The target is a GreA/GreB C-terminal domain-containing protein from Rhodospirillales, a relative of bacterial transcription elongation factors. Its site combines a hydrophobic patch, formed by strands and a helix, with loops that carry prolines and charged side chains.

The target's sequence is: MLPFGEERAQSGAPAQGDPGLSRAFVREDDTATAEAERPAVAPHRITRAGDEALAARRRALDGVEGQEAAHERQRLDALRAAADVVPPLAAVPARVCFGARVSVADEDDAHLTVDIVGEHEADPALGRVSYLSPLGRALVGAGVGDVVVWRRPAGPRRLEVIAIALPEPS

The starting design is a 71-residue minibinder: SNLLLRLDFIYRQKGKRYYSYEVRDKNGLIFEAEAEIDLKTGKLKVSYMEEEKIPKETREELERVFKEKYQ

Here is the predicted structure of the unmutated complex.
């Protein structure tokens, strides 16, 4: 069984059209596994845009031959079947929540902006951060002016929420 | 490599780029690690959450993986 998540870390370059197999975990040197029984995908939140991207990837595999394409079709079908598709936010929320765009500043006045999204649409190179990741969990629930602690291997980092916005429509 | 990696976040600051990962080893141990790349020199530094709880063999394997990815 292959856990969901990135098949391998992106090299830091944006991955256009293929954000990597954004899953909880993937085997570093071989994420293709036997096609015996696979566990059902756990329920997960995803944005409407993320669900549409999964659908487009699935359609691109229609009629593609081979065992790898068959496995990927099955994976995408399972992801979509388990998805709780969350509608876009209608207004800027008072507190960071799923689907919000968040801007923060650290103690060194470095700024970054992230969109809080589902695990299977996360793309760190494009600023899409899973609501389940350490950073996502630190941010959800915070309001503008709040300071949160992002725990990292190199040490905790304090971030001030400086803005909450709606992500750009695509 | 028998490590499973999930990239959580990429961050750049002051000439360095950071890649934050959740990692699972072959025995099911889950831990967090971060690859820091100095953009001027290309040098890699690896940091771990609770390093003392991670077997040395596992840390050495992850560091080899990061060198292949980022060097």
């Amino acid at each position: 069984m292959l856990p969901f998540g990135e098949e391998r870390a992106q090299s830091g370059a944006p991955a256009q059209g293929d954000p990597g197999l954004s899953r909880a975990f993937v085997r570093e040197d071989d994420t293709a596994t036997a096609e015996a029984e696979r566990p059902a995908v756990a329920p997960h939140r995803i944005t409407r845009a993320g669900d549409e991207a999964l659908a487009a990837r699935r359609r691109a595999l229609d009629g593609v031959e081979g065992q790898e394409a068959a496995h990927e079709r099955q994976r995408l079908d399972a992801l979509r079947a388990a998805a709780d598709v969350v509608p876009p936010l209608a207004a800027v929320p008072a507190r960071v929540c799923f689907g919000a765009r968040v801007s923060v500043a650290d103690e060194d006045d470095a700024h970054l902006t992230v969109d809080i999204v589902g695990e299977h649409e996360a793309d760190p190179a494009l600023g899409r951060v899973s609501y389940l990741s350490p950073l996502g969990r630190a941010l959800v629930g915070a309001g503008v002016g709040d300071v949160v602690v992002w725990r990292r291997p190199a040490g905790p980092r304090r971030l001030e929420v400086i803005a909450i916005a709606l992500p750009e429509p695509s | 490599s028998n490590l499973l990696l999930r990239l959580d976040f990429i961050y750049r600051q002051k000439g360095k780029r950071y890649y934050s990962y959740e990692v699972r080893d072959k025995n099911g141990l889950i831990f967090e690690a971060e690859a820091e790349i100095d953009l001027k020199t290309g040098k890699l530094k690896v940091s771990y959450m609770e390093e003392e709880k991670i077997p040395k063999e596992t840390r050495e394997e992850l560091e080899r993986v990061f060198k292949e990815k980022y060097q």

None of these binders has been made or tested, so every structure and every effect on binding is a prediction.

At the start, the binder's first strand lays Phe9 on the hydrophobic patch, while its Glu34, Ser47 and Met49 meet the target's Arg151 to Ala154 stretch. Each mutant is built on the best binder so far, the incumbent, and compared with it.

What does Y21M+Y48F do? The binder's Tyr21 has no lasting target contact, and its Tyr48 only grazes the target's Pro153. The pair is predicted to diminish binding. No reliable pose emerges, and the old contacts don't explain the loss.

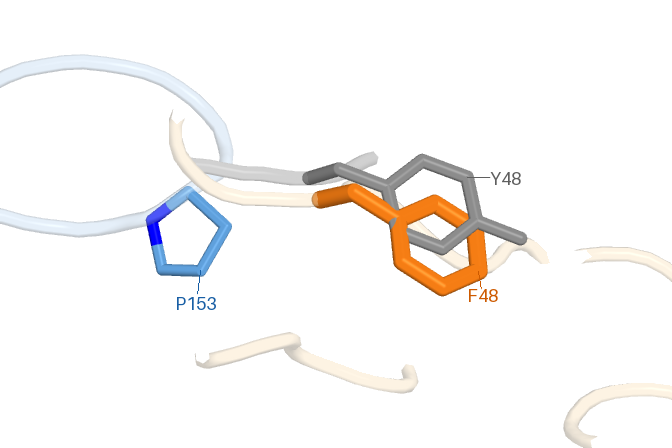
Y48F beside the target's Pro153, with the old side chain in gray, the new one in orange and the target in blue. Throughout, dashed lines are the polar contacts of just the one model drawn; a bond that most other predictions lack is treated as absent in the text.

How about R6F+E34Y+K69M? The binder's Arg6 forms a salt bridge with target Glu119 and touches target Phe25, Glu34 pairs with target Arg152 and rests on Pro153, and the helix residue Lys69 makes no regular contact. This mutant is expected to hurt badly. Trading two salt bridges for aromatic rings is a plausible cause.

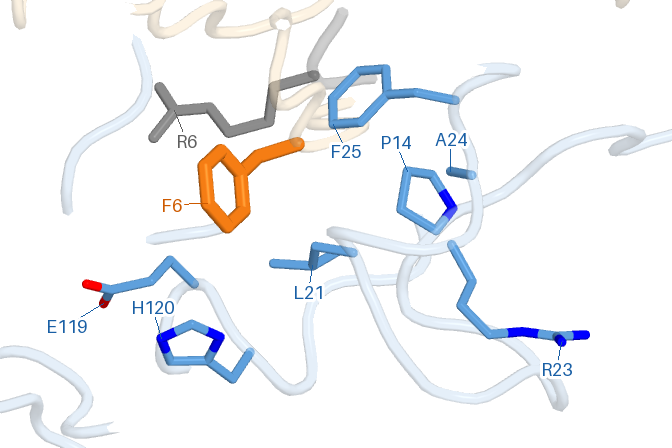
R6F near the target's Phe25, Glu119 and His120.

Does I30F+K69L matter, when neither original residue holds on to the target? It is predicted to be neutral and is not kept. In a shifted pose, binder Leu69 meets target Pro14, and binder Leu3 makes backbone hydrogen bonds with target Ala24 and Val26. The binder's Tyr11 loses the target's Asp106 and Leu112, perhaps cancelling those gains.

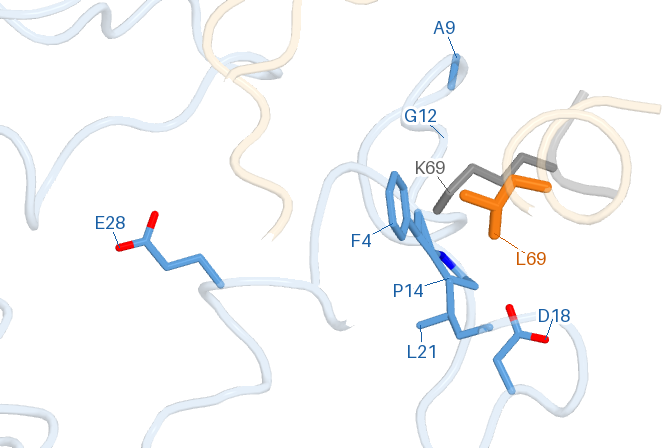
K69L with the target's Pro14, Asp18 and Leu21.

What happens with L4W+L5M, early in the first strand? Binder Leu4 has no settled partner, and Leu5 brushes the target's Glu6 and Val26. The change is predicted to be harmless but no help, so the starting design stays. The new Trp4 lies against target Phe25 and Arg27, while binder Tyr11 leaves target Asp106 and Leu112 for Arg152. Contacts again seem to be traded without net gain.

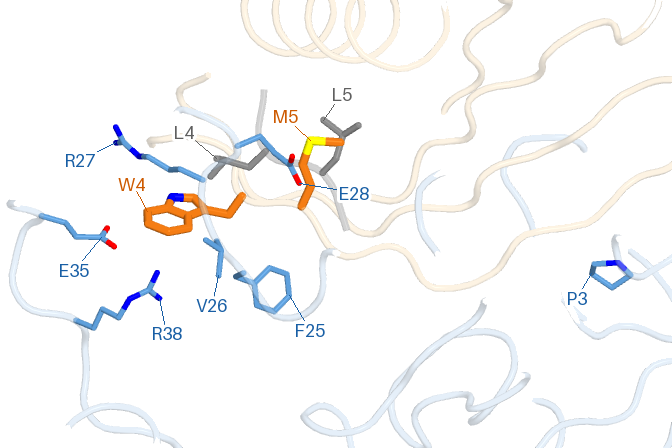
L4W+L5M beside the target's Phe25, Val26, Arg27 and Glu28.

How does L4M+L7A+V65F fare? Of these binder positions, only Leu7 engages the target, at Pro124. The mutant is predicted to be deleterious and has no dependable pose. Alanine may be too short to cover the proline, though the other mutations could contribute.

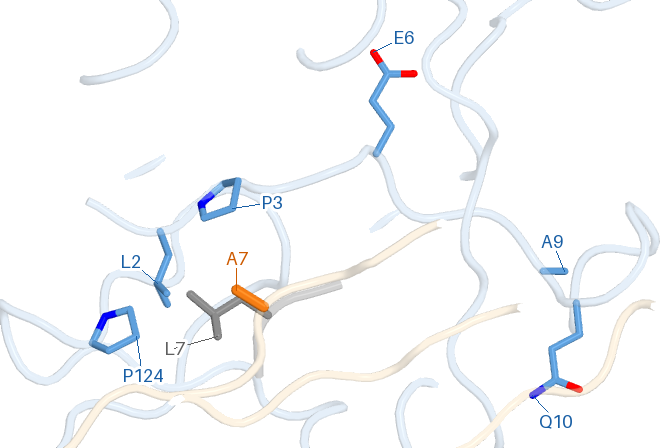
L7A near the target's Glu6, Gln10 and Pro124.

What about L3E+L4I+E34F? The two leucines lack stable target contacts, whereas binder Glu34 holds the target's Arg152 and Pro153. Binding is predicted to diminish sharply. Phenylalanine cannot form the salt bridge, which makes position 34 the leading suspect.

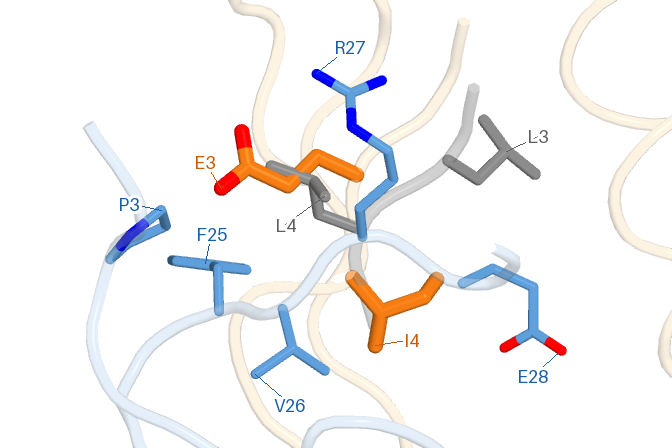
L3E+L4I, laid onto the incumbent's pose, near the target's Phe25, Val26 and Arg27.

What does L7W do alone, at the binder's contact with target Pro124? It is expected to hurt, and the binder can no longer be placed with confidence. The bulky indole probably fits this spot less well than leucine does.

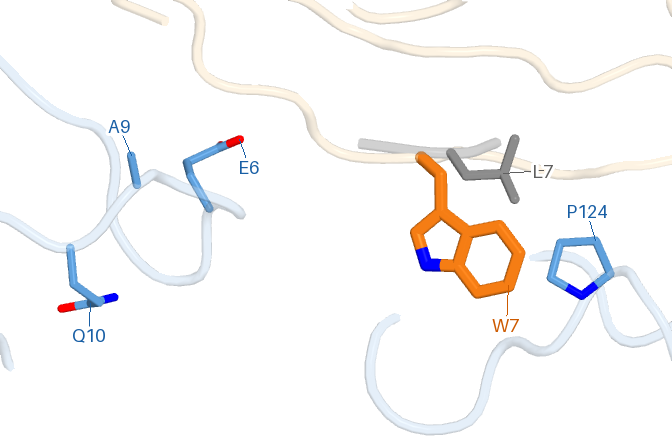
L7W with the target's Glu6, Ala9, Gln10 and Pro124.

And F9L+S47N? Binder Phe9 sits among the target's Leu112, Val114, Val129, Leu135 and Trp150, while Ser47, on the fourth strand, touches target Pro153 and Ala154. The pair is predicted to boost binding and becomes the incumbent. Leu9 retains Leu135 and Trp150, Asn47 keeps serine's partners, and the pose shifts. Binder Tyr11 and Gln13 now hydrogen-bond to target Arg152, giving up bonds to Asp106 and Asp108. A smaller side chain on the patch may let the strand settle differently, but neither mutation is tested alone.

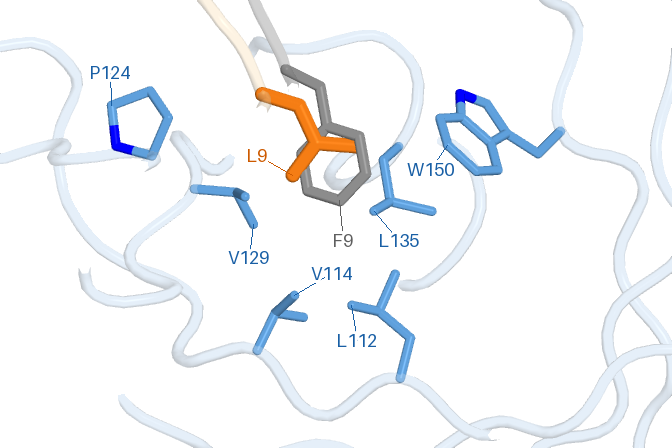
F9L among the target's Leu112, Val114, Val129, Leu135 and Trp150.

Where does L4K+E34V lead? Binder Leu4 now touches target Phe25, and Glu34 lies against target Pro153 while hydrogen-bonding to the backbone of Ala154. The mutant is predicted to be very harmful. Valine's side chain cannot accept that bond, a likely cost, although the lysine may also matter.

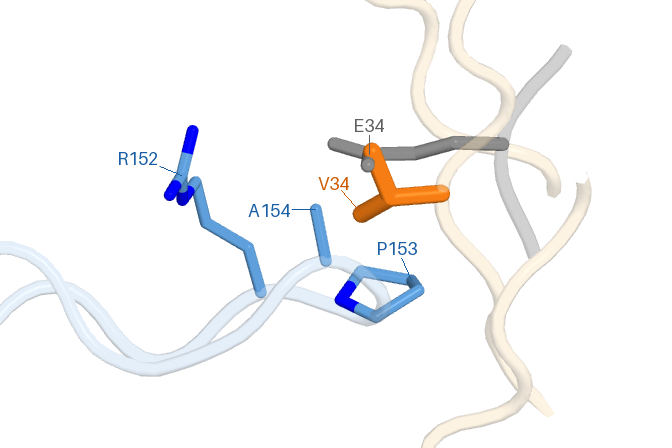
E34V, laid onto the incumbent's pose, beside the target's Arg152, Pro153 and Ala154.

What comes of Y11M+Q13Y? Both binder residues hydrogen-bond to the target's Arg152, with Tyr11 also leaning on Trp150 and Gln13 on Arg157. Predicted binding diminishes greatly. Methionine lacks tyrosine's hydroxyl, and a tyrosine at position 13 may be too large to stand in for glutamine.

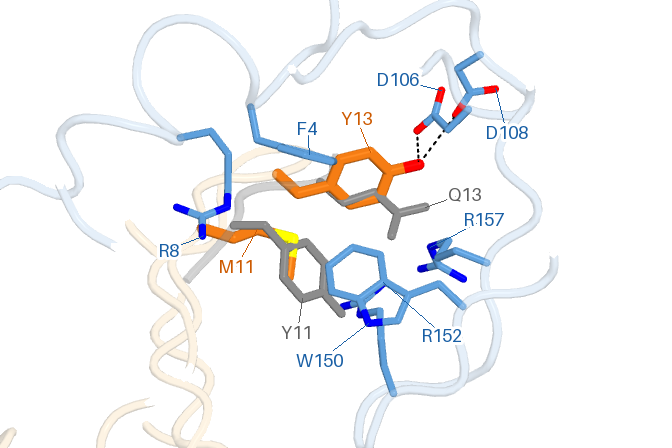
Y11M+Q13Y near the target's Asp106, Trp150, Arg152 and Arg157.

How does the design respond to Y11L+A33V? This replaces the same tyrosine, along with binder Ala33, which skims target Pro153. The result is predicted to be strongly deleterious. Leucine offers neither an aromatic ring for target Trp150 nor a hydroxyl for Arg152, which could explain the drop.

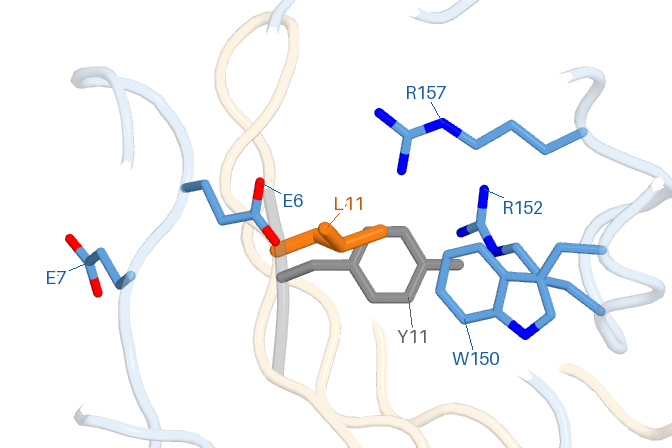
Y11L with the target's Trp150, Arg152 and Arg157.

What is the effect of Q13K+M49V? Binder Gln13 contacts the target's Arg152 and Arg157, and the loop residue Met49 lies along target Arg151, Arg152 and Pro153. The pair is expected to hurt severely. Lysine would bring positive charge close to the arginines, and valine may lack methionine's reach.

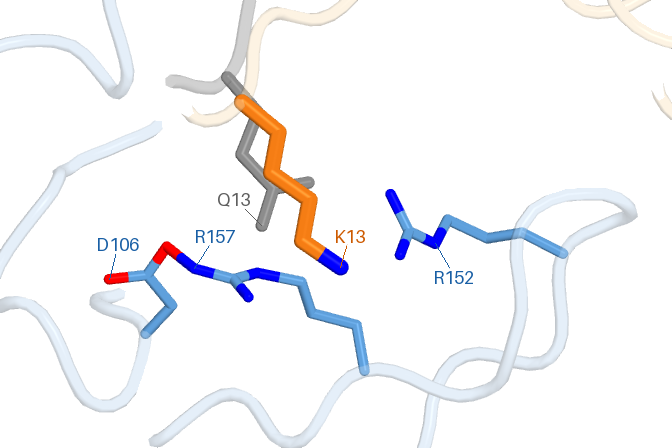
Q13K, laid onto the incumbent's pose, near the target's Asp106, Arg152 and Arg157.

What do two tryptophans, L9W+R24W, bring? Binder Leu9 rests on target Leu135 and Trp150, and the second strand's Arg24 on target Phe25. This mutant is predicted to be highly harmful, with no trustworthy pose. Tryptophan may overfill a patch that accepts leucine or phenylalanine, though R24W could share the blame.

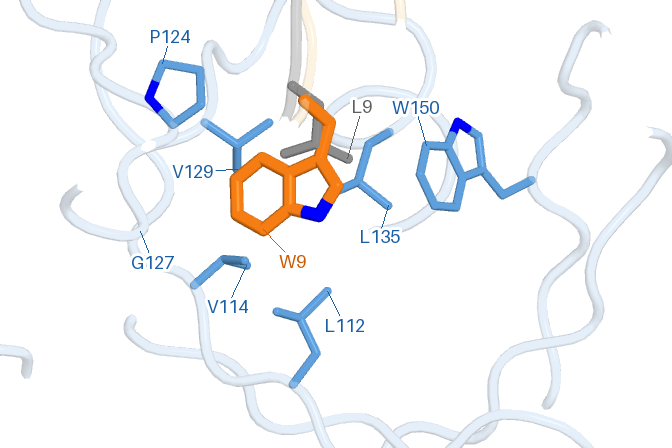
L9W among the target's Leu112, Val114, Val129, Leu135 and Trp150.

What about Q13H by itself, replacing the glutamine that bonds to target Arg152 and touches Arg157? It is predicted to be beneficial and is carried forward. The pose adjusts, and binder His13 hydrogen-bonds to target Asp106 while staying against Arg157. A compact, mostly neutral ring that can donate or accept hydrogen bonds seems to suit a spot between opposite charges.

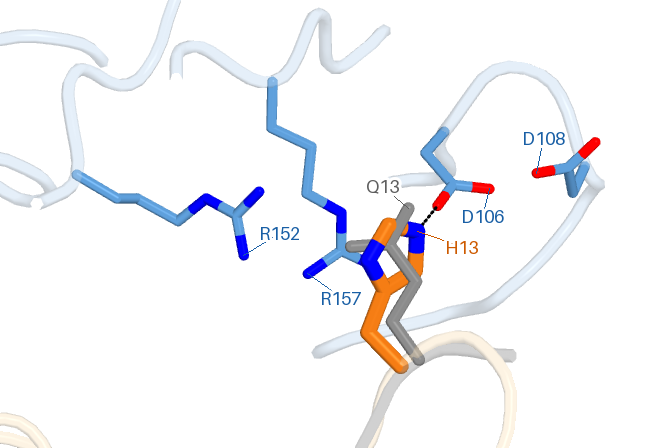
Q13H with the target's Asp106, Asp108, Arg152 and Arg157.

How does S1N+D8L+K69I compare? Binder Ser1 has no persistent contact, Asp8 just reaches target Pro124 and Val129, and Lys69 grazes target Glu7. The trio is expected to help and takes over as incumbent. With another shift, binder Leu8 meets target Pro134 and Ile69 meets target Pro3, while Asn1 stays free. The binder's Arg6 and Glu32 also gain packing against target Glu119 and Pro153, respectively. Offering hydrophobic side chains to proline rings may be the benefit, though no single mutation can claim it.

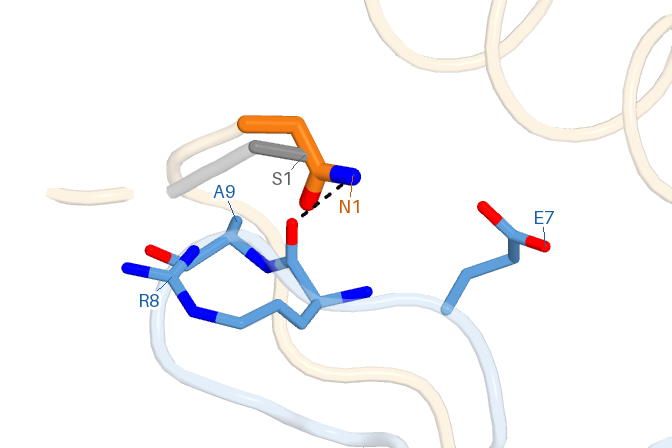
S1N, with the old binder laid onto the new pose, near the target's Glu7, Arg8 and Ala9.

What follows from S20E+E32D? Binder Ser20 has no fixed partner, and Glu32 touches the target's Pro134 and Pro153. The predicted effect is neutral, so the incumbent stands. The new Glu20 reaches Pro153 while the shorter Asp32 nearly loses both prolines, apparently an even exchange.

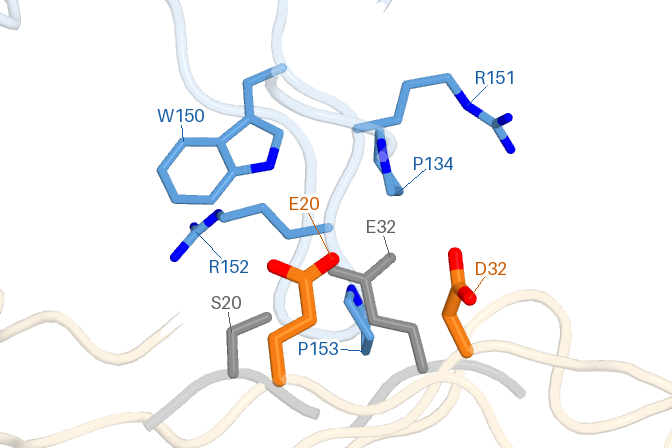
S20E+E32D near the target's Pro134, Trp150 and Pro153.

And what of L4E+E34D? Binder Leu4 now lies on target Ala24, and Glu34 still touches target Pro153 and bonds to the Ala154 backbone. The pair is predicted to boost binding and is kept. Glu4 has no stable contact, and Asp34 retains Pro153 without the hydrogen bond. As the pose moves, binder Tyr18 gains target Ala154 and binder Leu9 loses target Leu135. These contacts don't clearly explain the gain, but they suggest that the backbone bond is dispensable when position 34 stays acidic.

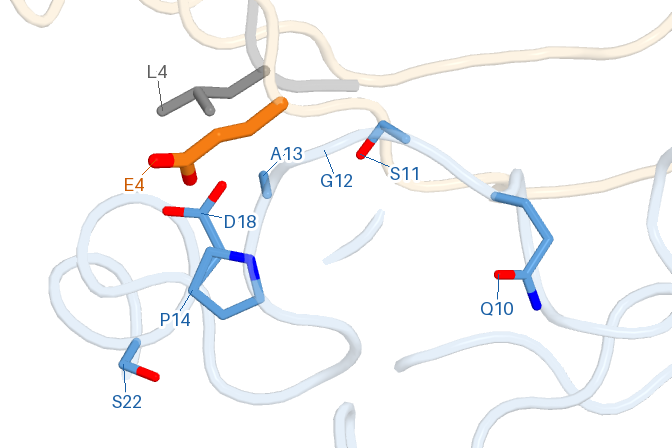
L4E near the target's Gln10, Pro14, Asp18 and Ser22.

That mutant is the best overall. It carries S1N+L4E+D8L+F9L+Q13H+E34D+S47N+K69I, has a confidently modelled interface, and is predicted to bind far better than the starting design.

Its sequence is: NNLELRLLLIYRHKGKRYYSYEVRDKNGLIFEADAEIDLKTGKLKVNYMEEEKIPKETREELERVFKEIYQ

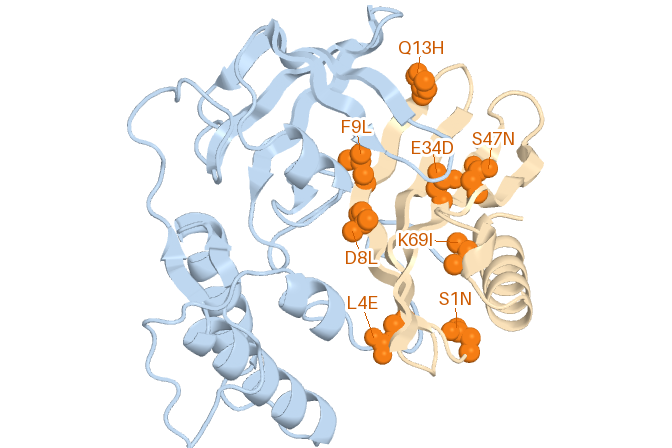
The whole final complex, with the target in pale blue, the binder in pale orange and the side chains that differ from the start as orange spheres.

Against this target, the predictions favor a first strand with medium-sized aliphatic side chains: the binder's Leu7 and Ile10 on target Pro124, Leu8 on target Pro134, and Leu9 on target Val129 and Trp150. Polar rings come next, with binder Tyr11 engaging the target's Trp150 and Arg152, and His13 its Asp106 and Arg157. At either end, the binder's basic Arg6 and Lys14 pair with target Glu119 and Asp108. A second group of binder residues, Tyr18, Asp34, Asn47 and Met49, holds the stretch around target Pro153.

The predictions argue against tryptophan at binder position 7. Less directly, because other mutations come along, they also disfavor alanine at 7, tryptophan at 9, nonpolar replacements for Tyr11, lysine or tyrosine at 13, and a hydrophobic side chain in place of the acid at 34.